# Side-chain swaps in a minibinder against a phage helix-turn-helix protein

The target was a helix-turn-helix domain containing protein from an uncultured Caudovirales phage.

Target sequence: MSSEIKAMNLPRQQAKLYAALASGTDVLIDDLFRILMDREPPKTAQQHLGPYIVKLNRRLQTHGMVVSPGALKRTYALKKLQVQK

Starting binder, 92 residues: GSEFSPEEAVGAFLKRLKDFEISDENMMLINAILSLILAKKLSPEEEERAGKFFDELVEVASKSVEEIRKVAEKYGFTPESYKEAGFYNSEQ

Every structure and binding outcome described here was predicted by computer, and none was measured.

## Trial 1: leucine 17 to serine, asparagine 89 to leucine

In the binder's first helix, Leu17 made a backbone hydrogen bond to target Gln47, while loop residue Asn89 hydrogen-bonded to the backbone of target Pro69. The variant was predicted to bind much more weakly than the starting design, which remained the incumbent.

It could not be placed reliably on the target. A leucine side chain cannot form hydrogen bonds, and serine favors helices less than leucine does, so either swap may have hurt.

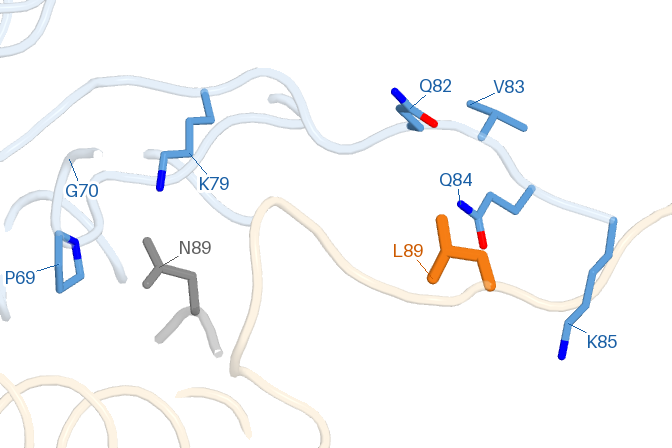
Asparagine 89 to leucine, overlaid on the incumbent's pose near target Pro69 and Gly70, with the old side chain gray, the new one orange and target residues blue. Dashes in these pictures mark polar contacts in a single prediction; only those that persist from model to model count as bonds in the text.

## Trial 2: asparagine 31 to isoleucine, tyrosine 88 to valine

Asn31, in the binder's second helix, lay against target Val54 and hydrogen-bonded to target Tyr76. Loop residue Tyr88 rested on target Pro69. Together the swaps were predicted to destabilize the complex greatly.

Ile31 touched target Gly50, Ile53 and Val54 but lacked the hydrogen bond, and Val88 made no lasting contact. Binder Glu7 and Asp24 also lost their packing against target Arg58 and Ile29, respectively. The added hydrophobic contact apparently could not offset these losses.

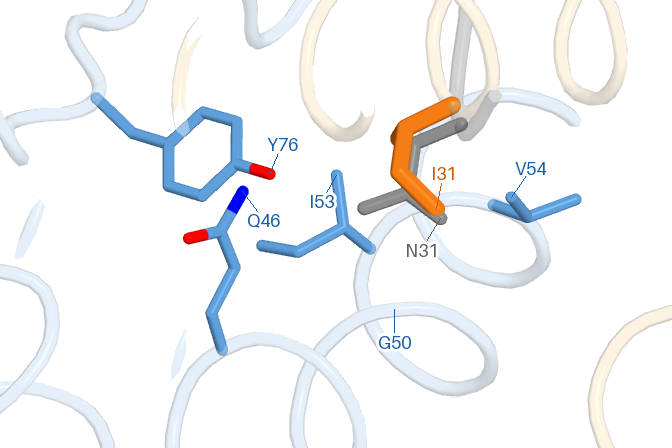
Asparagine 31 to isoleucine, beside target Gly50, Ile53, Val54 and Tyr76.

## Trial 3: glutamate 7 to tryptophan, phenylalanine 87 to leucine

From the first helix, Glu7 formed a salt bridge with target Arg58, and loop residue Phe87 sat against target Asn57 and Val66. This design was predicted to bind far more weakly than the incumbent.

No dependable arrangement emerged. Tryptophan may have been too bulky near the arginine, or leucine too small to replace the aromatic ring.

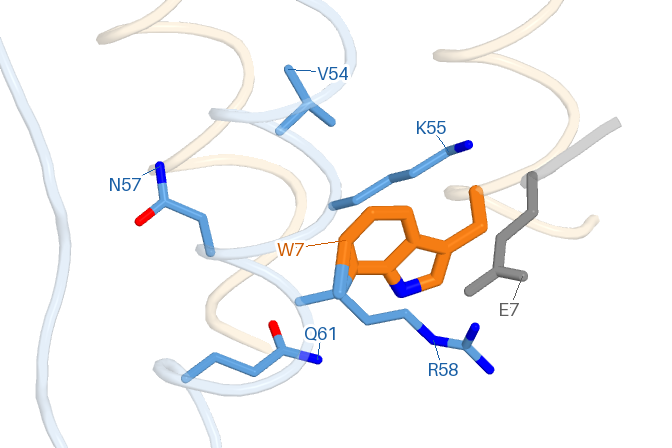
Glutamate 7 to tryptophan, near target Lys55 and Arg58.

## Trial 4: alanine 39 to tryptophan, glycine 86 to isoleucine

Ala39, in the second helix, only grazed target Gln61, and loop residue Gly86 brushed target Val66, Ser68 and Leu81. Enlarging both was predicted to destabilize the complex severely.

The binder's position became uncertain. Light contact need not mean spare room, and glycine may have allowed a loop shape that branched isoleucine resists.

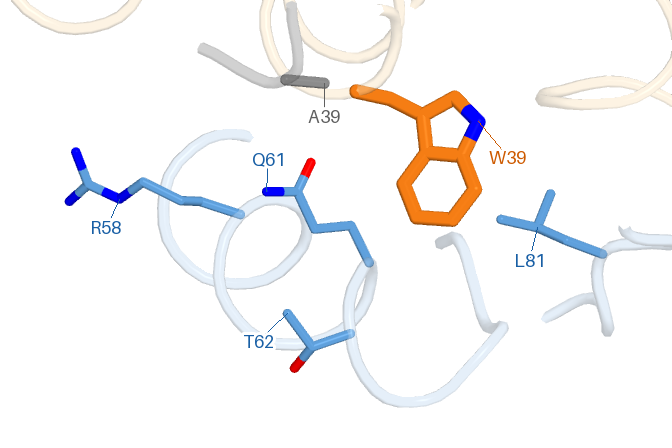
Alanine 39 to tryptophan, with target Arg58, Gln61 and Thr62.

## Trial 5: leucine 17 to methionine, isoleucine 22 to threonine

Leu17 in the first helix and Ile22 in the following loop both made backbone hydrogen bonds to target Gln47, and Ile22 also packed against it. The variant was predicted to bind more tightly and became the incumbent, carrying both swaps forward.

Met17 and Thr22 only skimmed Gln47, and binder Tyr88 stopped packing against target Pro69. The gains lay elsewhere: binder Leu14 reached target Gly50, binder Lys18 met target His48, and binder Asp24 hydrogen-bonded to target Gln46. Flexible methionine and smaller, more polar threonine may have let the helices settle differently, though neither swap was tested alone.

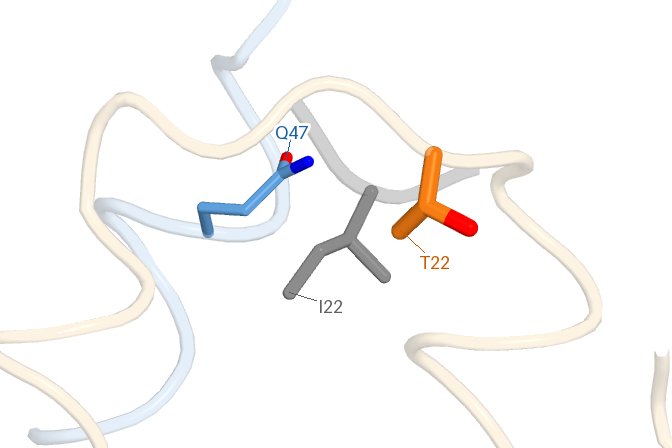
Isoleucine 22 to threonine, next to target Gln47.

## Trial 6: methionine 28 to alanine, leucine 34 to serine

Both positions lay in the second helix, where Met28 nestled against target Pro69, Arg74 and Tyr76, and Leu34 touched target Val54. Shortening them was predicted to destabilize the complex strongly.

There was no trustworthy pose to inspect. The swaps removed nonpolar surface from two separate patches, which probably left too little to bury against the target.

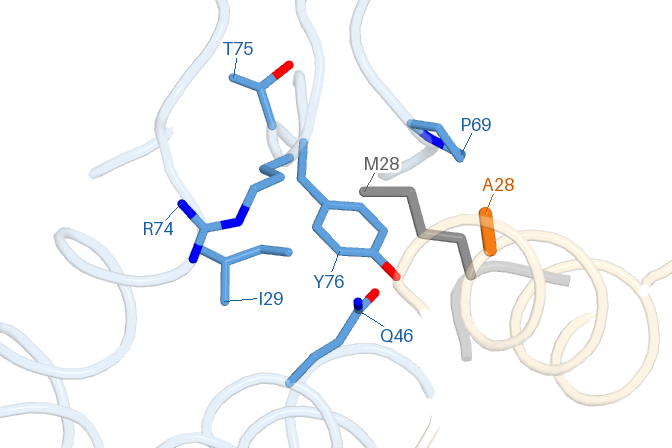
Methionine 28 to alanine, overlaid on the incumbent's pose by target Pro69, Arg74 and Tyr76.

## Trial 7: glutamate 7 to leucine, leucine 34 to phenylalanine

Binder Glu7 still paired with target Arg58, and binder Leu34 leaned on target Val54. With both replaced, the design was predicted to bind much more weakly.

Its placement was unresolved. Losing the salt bridge could have mattered, as could forcing a rigid ring against the valine, and this trial alone could not separate the two.

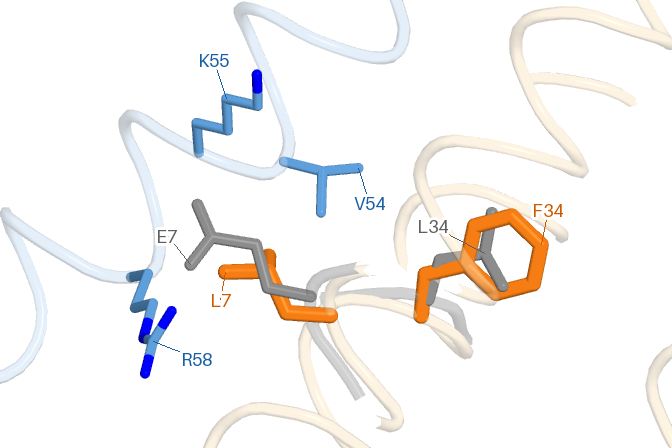
Glutamate 7 to leucine and leucine 34 to phenylalanine, superimposed on the incumbent's pose near target Val54, Lys55 and Arg58.

## Trial 8: lysine 18 to threonine, serine 35 to tryptophan

Lys18, in the first helix, touched target His48 and made a backbone hydrogen bond to target Thr44. Ser35, in the second, hydrogen-bonded to target Asn57. The pair of swaps was predicted to destabilize the complex by a wide margin.

No clear binding mode remained. Threonine may have been too short to reach the histidine, while tryptophan may have crowded a site suited to a small polar group.

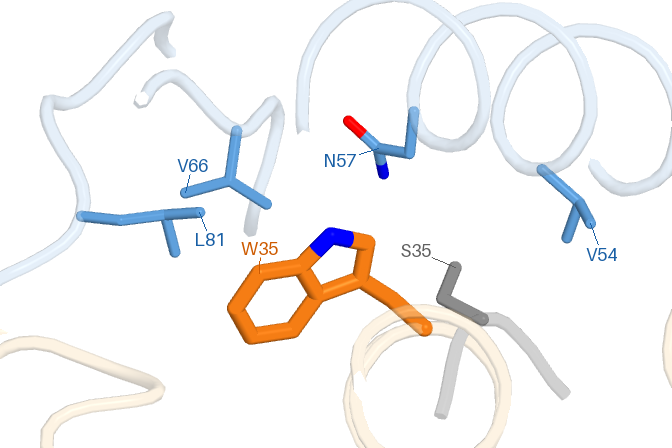
Serine 35 to tryptophan, among target Val54, Asn57, Val66 and Leu81.

## Trial 9: phenylalanine 20 to tryptophan, methionine 28 to tryptophan

Loop residue Phe20 made a backbone hydrogen bond to target Gln47, and Met28 occupied the patch formed by target Pro69, Arg74 and Tyr76. The double tryptophan variant was predicted to bind far more weakly.

Its contacts could not be assigned with confidence. A broad, rigid ring plausibly fitted poorly where methionine could bend, though the swap at 20 might also have disturbed the loop.

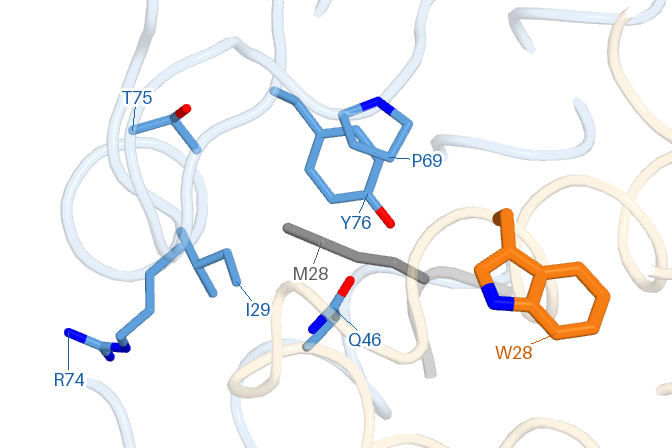
Methionine 28 to tryptophan, laid over the incumbent's pose beside target Pro69, Arg74 and Tyr76.

## Trial 10: glutamate 7 to leucine, lysine 18 to arginine

Along the first helix, Glu7 held its salt bridge to target Arg58, while Lys18 contacted target His48 and Thr44. These swaps were predicted to stabilize the complex, and both passed into the new incumbent.

Leu7 lay against target Lys55 and Arg58, whose long hydrocarbon stems can suit a nonpolar partner despite their charged tips. Arg18 kept the His48 contact without the bond to Thr44, and binder Met28 gained a backbone hydrogen bond to target Gln46. Either swap could have driven the gain. Since leucine was tolerated here, Phe34 became the likelier culprit in trial 7.

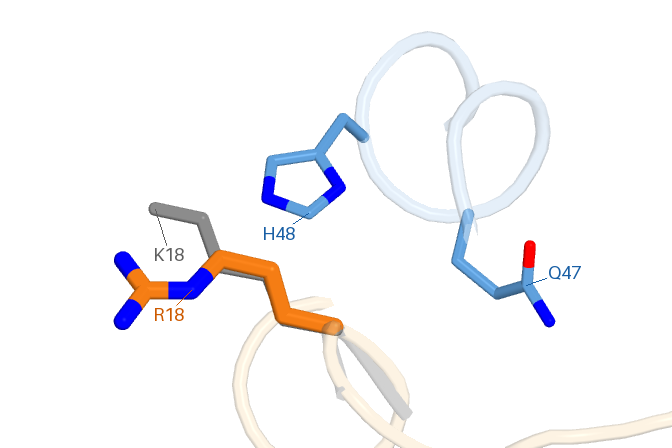
Lysine 18 to arginine, alongside target Gln47 and His48.

## Trial 11: leucine 7 to glutamate, methionine 28 to glutamate

Binder Leu7 covered target Lys55 and Arg58, and binder Met28 engaged target Gln46, Pro69, Arg74 and Tyr76. Carrying two new negative charges, the design was predicted to bind much more weakly.

It had no convincing placement. Earlier incumbents had accommodated Glu7, so suspicion fell on Glu28. Burying a charge against proline and tyrosine is probably costly, even with an arginine nearby.

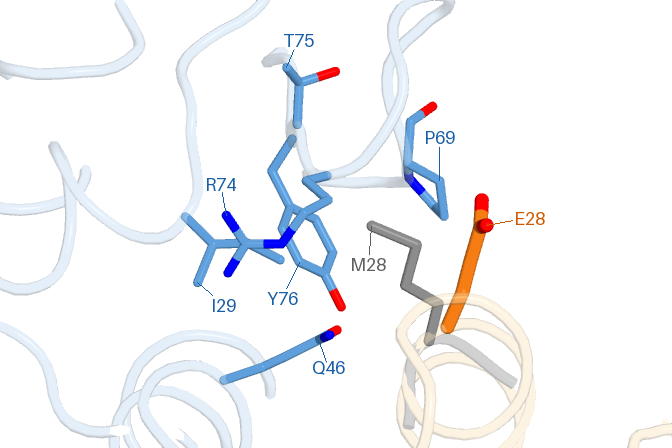
Methionine 28 to glutamate, overlaid on the incumbent's pose near target Pro69, Arg74 and Tyr76.

## Trial 12: methionine 27 to isoleucine, glutamate 84 to asparagine

Met27, in the second helix, lay across target Gln46 and Gln47, whereas Glu84, in the fifth, had no consistent target contact. The swaps were predicted to destabilize the complex heavily.

The modelled pose was unreliable. Shorter, branched isoleucine may have failed to span the glutamines, although an indirect effect of Asn84 on the binder's fold could not be excluded.

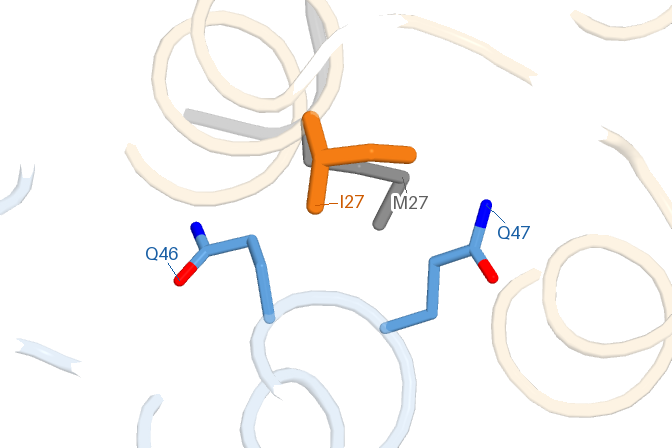
Methionine 27 to isoleucine, facing target Gln46 and Gln47.

## Trial 13: leucine 14 to arginine, arginine 18 to asparagine

On the first helix, Leu14 fitted against target Gly50, Pro51 and Val54, and Arg18 against target His48. The resulting binder was predicted to bind far more weakly.

No well-defined complex emerged. The patch under position 14 offered no acidic partner for arginine, and asparagine at 18 may have lacked the necessary reach.

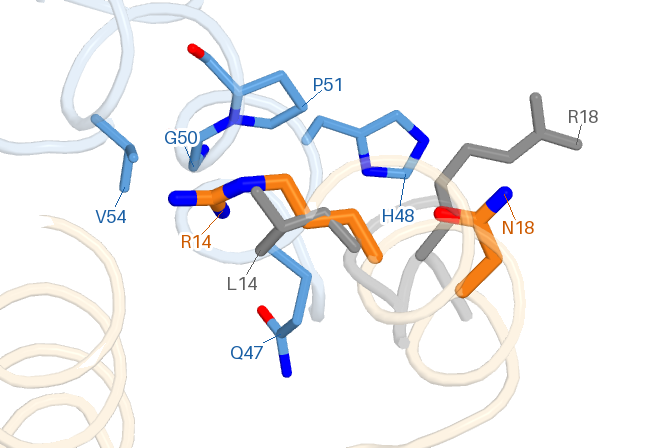
Leucine 14 to arginine and arginine 18 to asparagine, superimposed on the incumbent's pose by target His48, Gly50, Pro51 and Val54.

## Trial 14: glutamate 21 to tryptophan, tyrosine 88 to histidine

Both binder loop residues made only glancing contacts, Glu21 with target Lys43, Thr44 and Gln47, and Tyr88 with target Ser68. Replacing them was predicted to destabilize the complex greatly.

The variant could not be positioned with confidence, and such faint original contacts did not explain so large a loss.

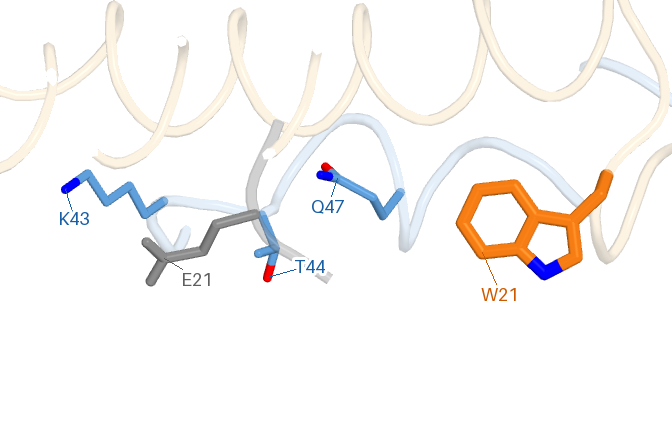
Glutamate 21 to tryptophan, laid over the incumbent's pose near target Lys43, Thr44 and Gln47.

## Trial 15: leucine 38 to valine, alanine 39 to glycine

In the second helix, Leu38 pressed against target Val54 and Arg58, while Ala39 lightly touched target Gln61. The trimmed design was predicted to bind much more weakly.

Its binding geometry was unclear. Valine has less reach than leucine, and both new residues are poorer helix formers, so packing and helix stability may each have suffered.

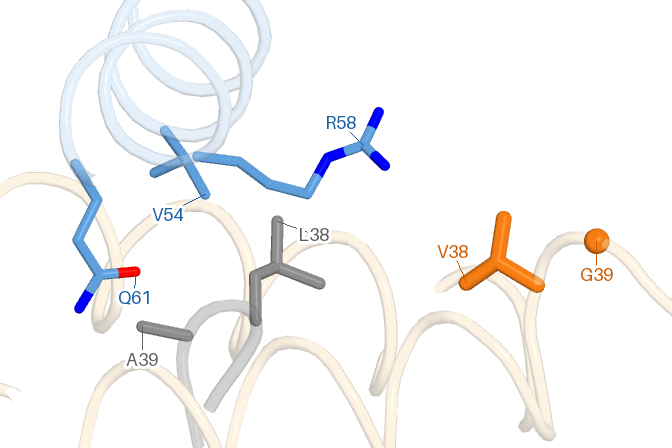
Leucine 38 to valine and alanine 39 to glycine, overlaid on the incumbent's pose beside target Val54, Arg58 and Gln61.

## Trial 16: leucine 38 to glutamine, tyrosine 88 to serine

Binder Leu38 supplied nonpolar contact to target Val54 and Arg58, and binder Tyr88 just reached target Ser68. This combination was predicted to destabilize the complex sharply.

No credible pose was found. Glutamine has enough length but a polar tip, so this result and the valine variant both suggested a need for leucine's size and hydrophobicity. Each, however, included a second swap.

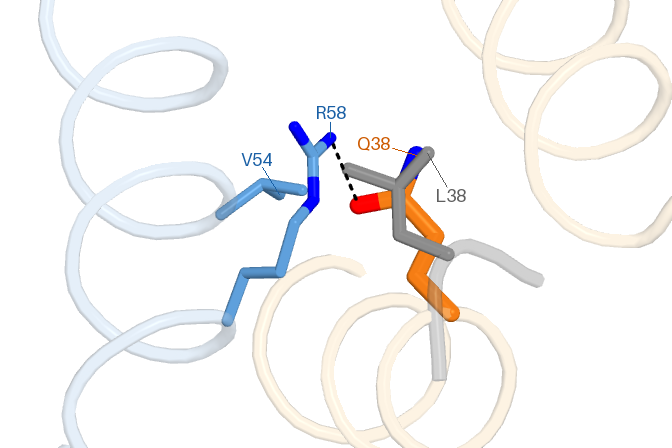
Leucine 38 to glutamine, with target Val54 and Arg58.

## Trial 17: methionine 28 to tyrosine, glycine 86 to tyrosine

Binder Met28 packed against target Pro69, Arg74 and Tyr76, while loop residue Gly86 skirted target Val66, Ser68 and Leu81. With two added rings, the binder was predicted to bind far more weakly.

Its placement was again uncertain. Crowding was plausible at either site, consistent with the earlier variants carrying tryptophan at 28 or isoleucine at 86.

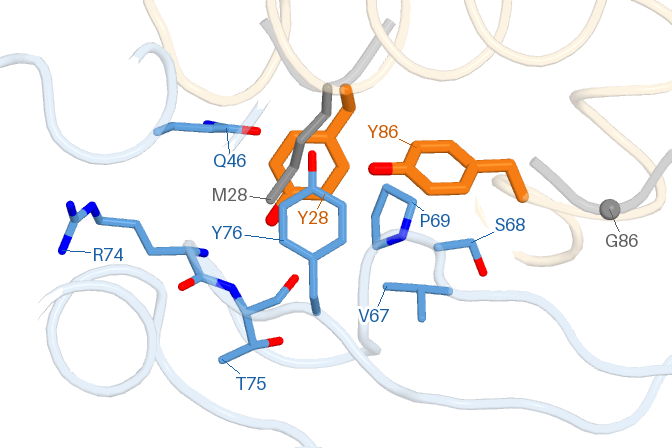
Methionine 28 to tyrosine and glycine 86 to tyrosine, superimposed on the incumbent's pose near target Ser68, Pro69, Arg74 and Tyr76.

## The final design

The best design came from trial 10 and was predicted to bind more tightly than the start. It carried glutamate 7 to leucine, leucine 17 to methionine, lysine 18 to arginine and isoleucine 22 to threonine.

Final sequence: GSEFSPLEAVGAFLKRMRDFETSDENMMLINAILSLILAKKLSPEEEERAGKFFDELVEVASKSVEEIRKVAEKYGFTPESYKEAGFYNSEQ

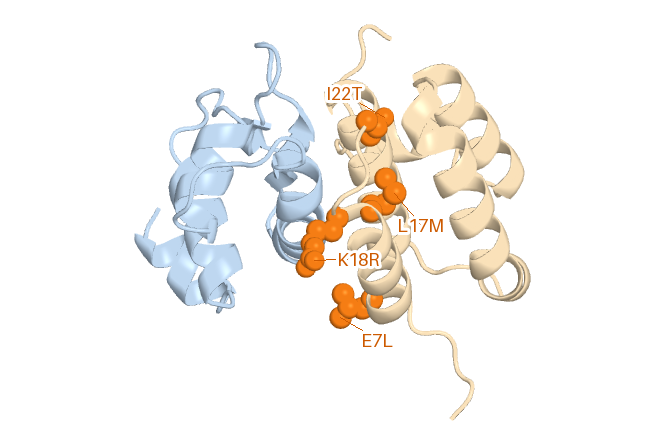
The final complex, with the target pale blue, the binder pale orange and side chains that differ from the start as orange spheres.

## What this target wants from a binder

The predictions favored a core of medium-sized nonpolar side chains. Binder Leu14, Leu34 and Leu38 surrounded target Val54, Met27 spanned target Gln46 and Gln47, and Met28 fitted against target Pro69, Arg74 and Tyr76. Around them, binder Leu7 lay along target Lys55 and Arg58, long Arg18 reached target His48, and aromatic Phe87 covered target Asn57 and Val66.

The favored design also kept short polar partners: Asp24 for target Gln46 and Arg74, Asn31 for target Tyr76, Ser35 for target Asn57, and Asn89 for the backbone of target Pro69. Binder Phe20 added a backbone hydrogen bond to target Gln47.

The predictions argued against charge at binder positions 14 and 28, shrinking the core or adding rings to it, replacing those polar partners with hydrophobic residues, and adding bulk at 39 and 86. Because every trial paired two swaps, these preferences at single positions remain inferences.